Q: A lone tyrosine sits among the leucines and arginines of a site on the RNA polymerase sigma-70 region 4 domain-containing protein of Streptomyces carminius.

The target is: MPAAYAAFCAPRRDVYTRYVAVRLGCRQLGEELAQAALGDLAMVWSEALQSASPAALAWNLLRSRIAARSSCSRGKGLHRVLPADQADALTLRYRVGVPLGQAADLLGISDREMAALVRTALRGLTDPACIS

The starting nanobody is: QVQLQESGGGLVQAGGSLRLSCAASGSNFIINTAGWYRQAPGKEREFVAAIARDDITLYADSVKGRFTISRDNAKNTVYLQMNSLKPEDTAVYYCAVRDRSPSGKGYWGQGTQVTVSS

What kind of evidence describes their binding?

A: Every structure and binding effect here comes from computation rather than measurement. Numbering runs sequentially along each chain, without an antibody scheme.

Q: How would you describe the impact of A34V, D54S, T57G and R98K together?

A: Strongly negative, most likely. The binder's Arg98 starts out hydrogen-bonded to the backbone of target Arg123, Gly124 and Asp127, while the other three positions make little or no contact. The variant has no reliable pose, and no single change can be blamed.

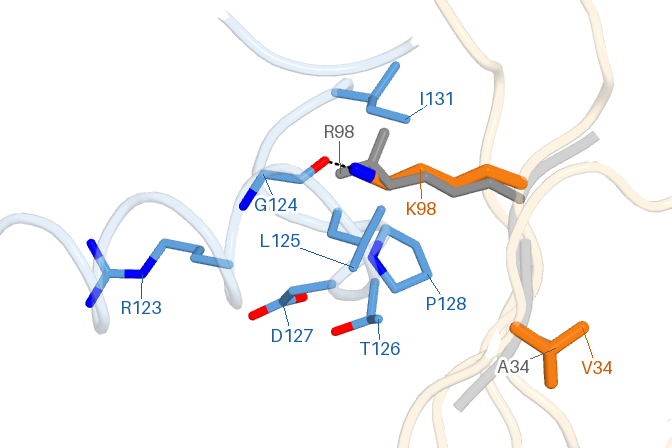
R98K and A34V near target Arg123 through Pro128, with old side chains gray, new ones orange and target residues blue. Only one of the repeated predictions is pictured each time, with dashes for its possible hydrogen bonds; some don't hold up in repeat predictions, and the text doesn't count them.

Q: Does the R53P variant bind less or more avidly than the starting design?

A: Far more avidly, by prediction, and it becomes the incumbent. In CDR2, Arg53 holds a positive charge near target Arg80, whereas proline rests against target Val81. Trading repulsion for a nonpolar contact probably explains the gain.

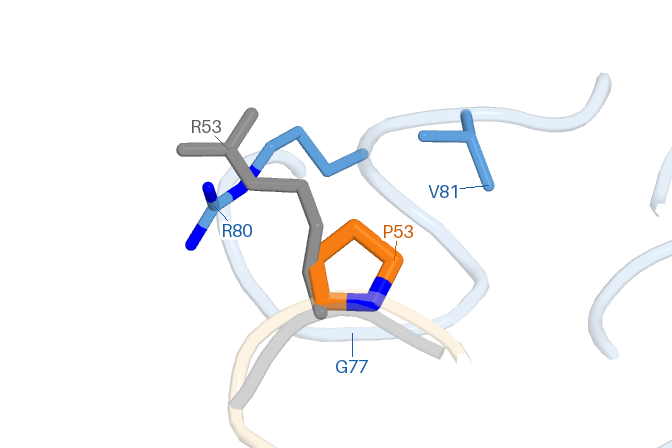
R53P beside target Gly77, Arg80 and Val81.

Q: What happens to binding with G35D and P53L?

A: It is predicted to get much weaker, with no dependable pose. The variant replaces the proline touching target Val81 and adds a charged side chain where CDR1's Gly35 grazes target Thr126. Either could be responsible.

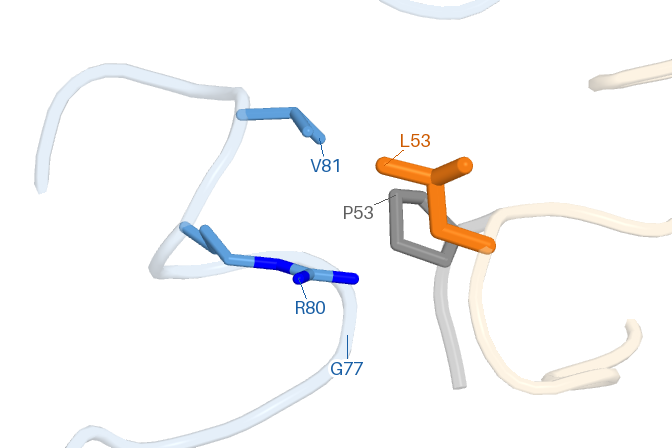
P53L beside target Gly77, Arg80 and Val81.

Q: Evaluate T33S: better binder, worse binder, or equivalent?

A: Equivalent, as modelled, so Thr33 stays. At this CDR1 position, both residues lie against target Leu125 and hydrogen-bond to its backbone, suggesting that threonine's methyl is dispensable. Binder Ala52 and Arg98 also pick up contact with that leucine, without net benefit.

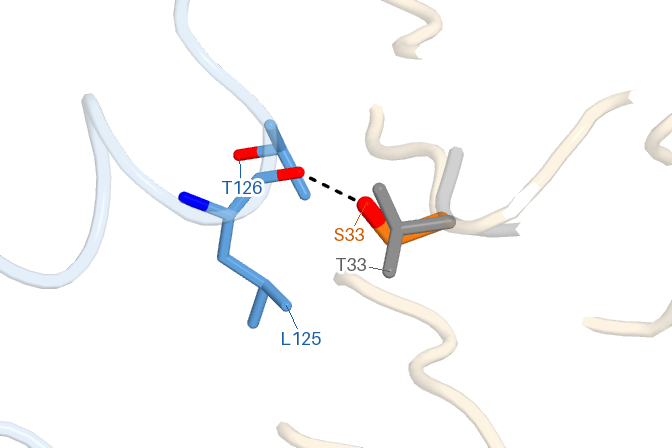
T33S with target Leu125 and Thr126.

Q: Does A34T undermine what the incumbent already does well?

A: Yes, predicted binding falls. Both residues only brush target Thr126 from CDR1. Elsewhere, binder Phe47 loses contact with target Tyr94, while binder Ile56 gains one with target Gly77. The branched threonine may shift how the nanobody sits.

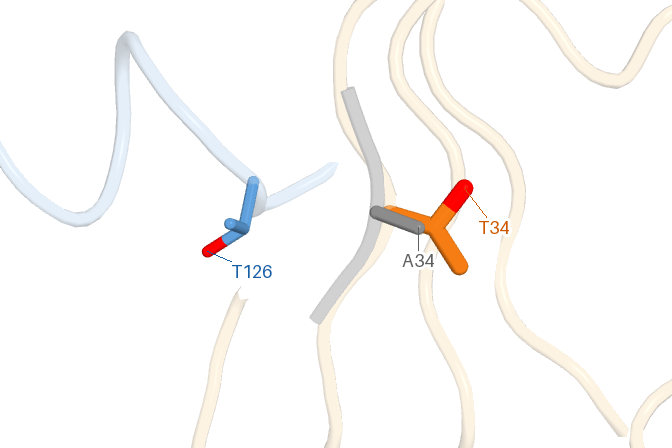
A34T near target Thr126.

Q: Verdict on P53L alone?

A: Detrimental in the prediction, so Pro53 remains. Leucine merely skims target Gly77, Arg80 and Val81, losing proline's snug fit against the valine. Binder Ile56 again reaches target Gly77, apparently without compensating.

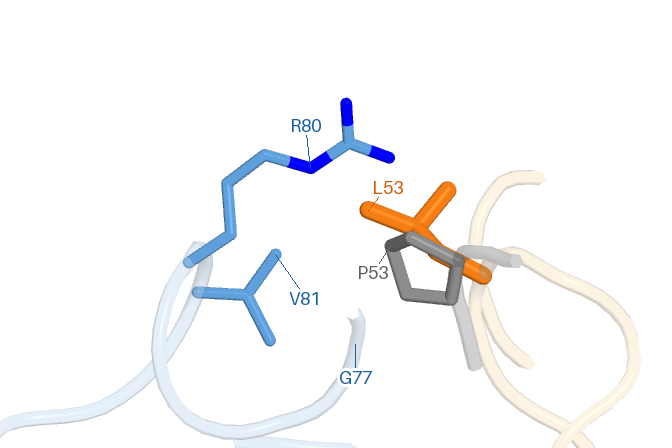
P53L with target Gly77, Arg80 and Val81.

Q: How would you describe the impact of T33R with G104S?

A: Positive, most likely, and both carry forward. Arg33 keeps threonine's contacts with target Leu125, then also lies against target Val81 and hydrogen-bonds to the backbone of target Gly124. Its long stem and polar tip seem suited to both jobs. Position 104 in CDR3 has no stable contact before or after, though its contribution cannot be separated.

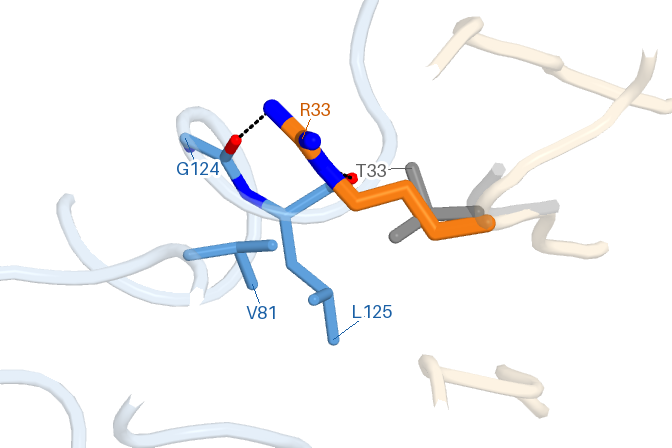
T33R among target Val81, Gly124 and Leu125.

Q: Does a variant with I30R, N32D, I56E and R98K bind less or more avidly?

A: More avidly, as computed, making it the new incumbent. In CDR1, position 30 still has no lasting contact, but Asp32 forms a salt bridge with target Arg80, where asparagine only grazes Val81. In CDR2, Glu56 keeps isoleucine's contact with target Arg95 and adds a salt bridge to it, along with contact to target Gly77 and a hydrogen bond to the Leu78 backbone.

In CDR3, Lys98 retains arginine's hold on target Gly124 and Thr126, leans on Asp127, and adds backbone hydrogen bonds to Asp127 and Cys130. Around target Arg80, binder Asp54 loses its salt bridge, Pro53 gains contact and Arg100 brings a like charge close. Acids plausibly suit this basic patch, but the changes share the credit.

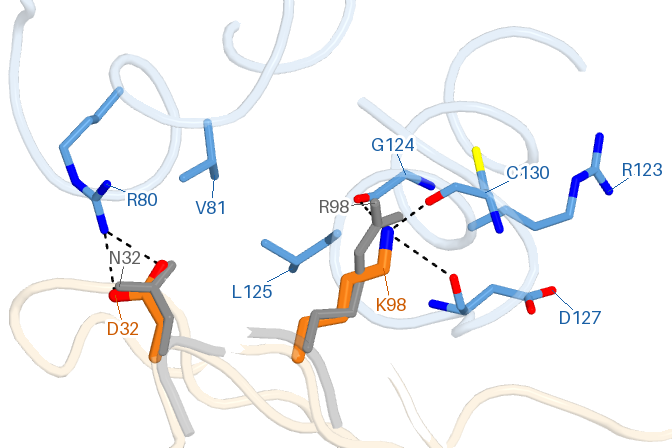
R98K and N32D with target residues including Arg80, Gly124, Asp127 and Cys130.

Q: What happens if we go with K98E?

A: Expected binding drops sharply, and no convincing pose emerges. Lysine donates hydrogen bonds to the target's backbone oxygens. Glutamate cannot, and probably repels target Asp127 as well.

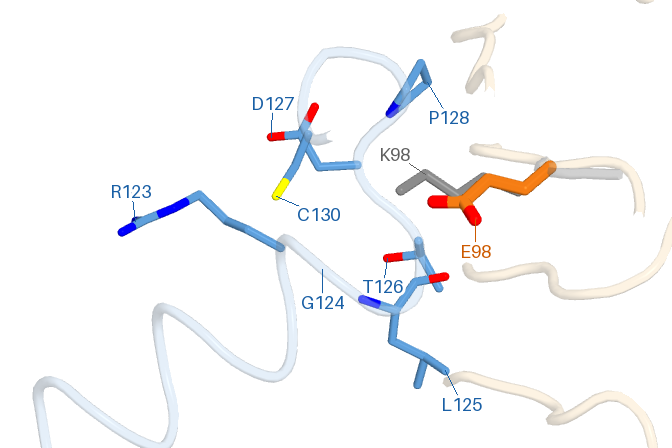
K98E laid onto the earlier design's pose, near target Gly124, Asp127 and Cys130.

Q: Is A34S a better binder, a worse one, or equivalent?

A: Equivalent by prediction, so the incumbent stands. Serine, like alanine, is small and hardly reaches target Thr126, and its hydroxyl finds no partner on the target.

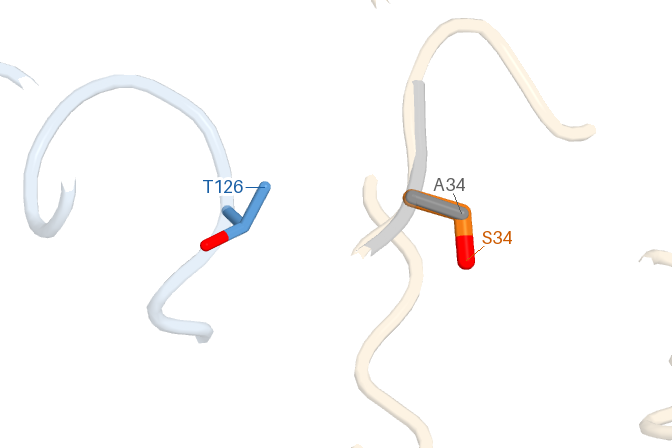
A34S near target Thr126.

Q: Does combining G35R, L58I, S104R and G106F undermine the incumbent?

A: Yes, severely in the model, leaving no trustworthy pose. CDR2's Leu58 normally nestles against target Leu78, Leu90 and Tyr94. Binder positions 35, 104 and 106 lightly touch target Thr126, Ser132 and Pro128, respectively. Added bulk or a reshaped hydrophobic contact could each matter.

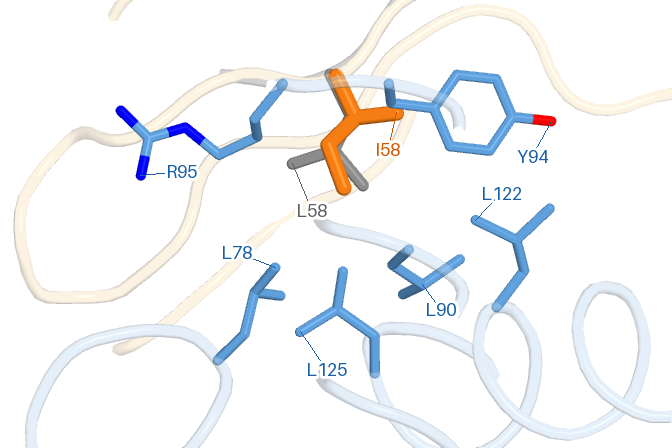
L58I laid onto the earlier design's pose, near target Leu78, Leu90 and Tyr94.

Q: Verdict on D32E, R33W, L58W and Y107W?

A: Highly detrimental, as predicted, with no settled pose. Three changes alter residues that engage the target: Asp32 with its salt bridge, Arg33 with its backbone bonds and Leu58 with its hydrophobic fit. Binder Tyr107 only skims target Pro128. Crowding by tryptophan is plausible but unproven.

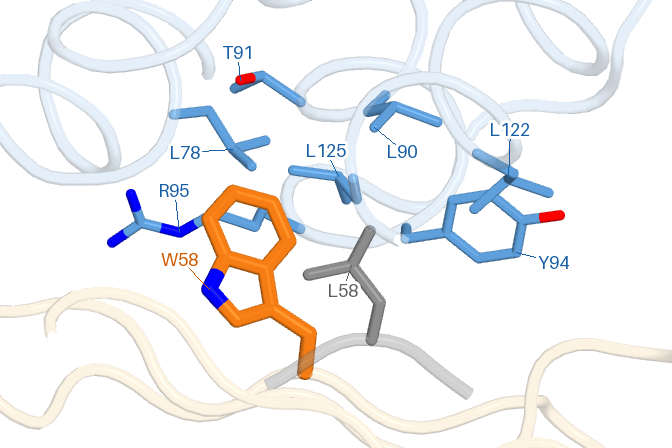
L58W among target Leu78, Leu90, Tyr94 and Leu122.

Q: How would you describe the impact of G35R alone?

A: Strongly negative, most likely, with no reliable pose. Glycine sits just within reach of target Thr126, perhaps with no room for a side chain, particularly a charged one. That would also fit the earlier variants containing G35D or G35R.

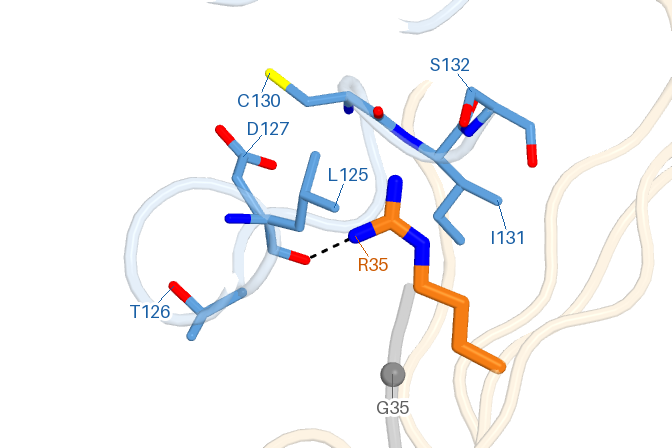
G35R near target Leu125, Thr126, Asp127 and Cys130.

Q: Does the A34N variant bind less or more avidly than the incumbent?

A: More avidly, the prediction says, and the change is kept. Asparagine only brushes target Thr126, just as alanine does, so the contacts do not explain the gain.

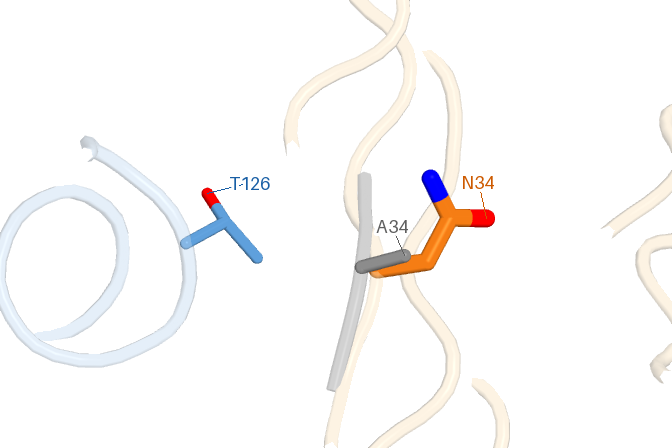
A34N near target Thr126.

Q: What happens with S103N?

A: Predicted binding is roughly unchanged, and Ser103 stays. This CDR3 serine grazes target Ile131, while asparagine makes no consistent contact, suggesting that the touch matters little.

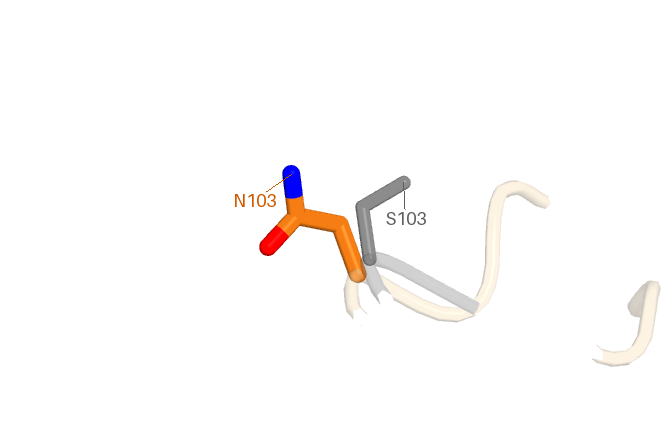
S103N, with no target residue close enough to be drawn.

Q: Which design comes out best overall?

A: The one carrying I30R, N32D, T33R, A34N, R53P, I56E, R98K and G104S. It is predicted to bind far better than the start, with a confidently modelled interface.

Its sequence is: QVQLQESGGGLVQAGGSLRLSCAASGSNFRIDRNGWYRQAPGKEREFVAAIAPDDETLYADSVKGRFTISRDNAKNTVYLQMNSLKPEDTAVYYCAVKDRSPSSKGYWGQGTQVTVSS

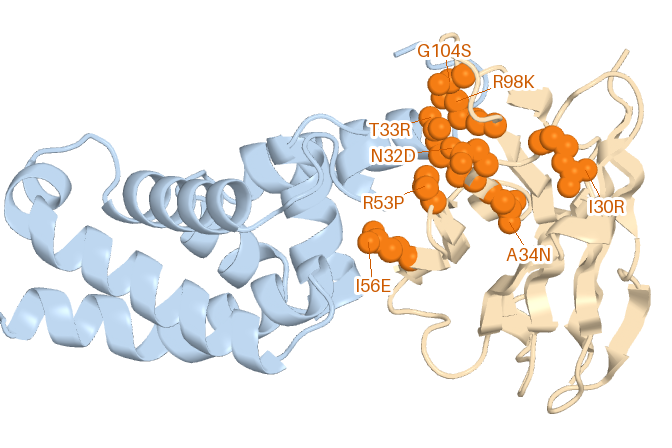
The final complex, with the target pale blue, the binder pale orange and side chains differing from the start as orange spheres.

Q: What does this target want from a binder?

A: The predictions favor acids facing its arginines: binder Asp32, Glu56 and Asp61 pair with target Arg80, Arg95 and Arg93, respectively. They also favor long hydrogen-bond donors, binder Arg33 and Lys98, along the target backbone from Gly124 to Cys130, with framework Tyr37 bonding to target Thr126.

Nonpolar side chains complete the fit. Binder Pro53 meets target Val81, binder Phe47 and Leu58 cover the leucine-rich patch around target Tyr94, and binder Ala96 and Trp108 rest on target Pro128.

On the binder, the predictions also prefer glycine at 35 and, for unclear reasons, asparagine at 34. They argue against arginine or leucine at 53, threonine at 34, arginine at 35 and glutamate at 98.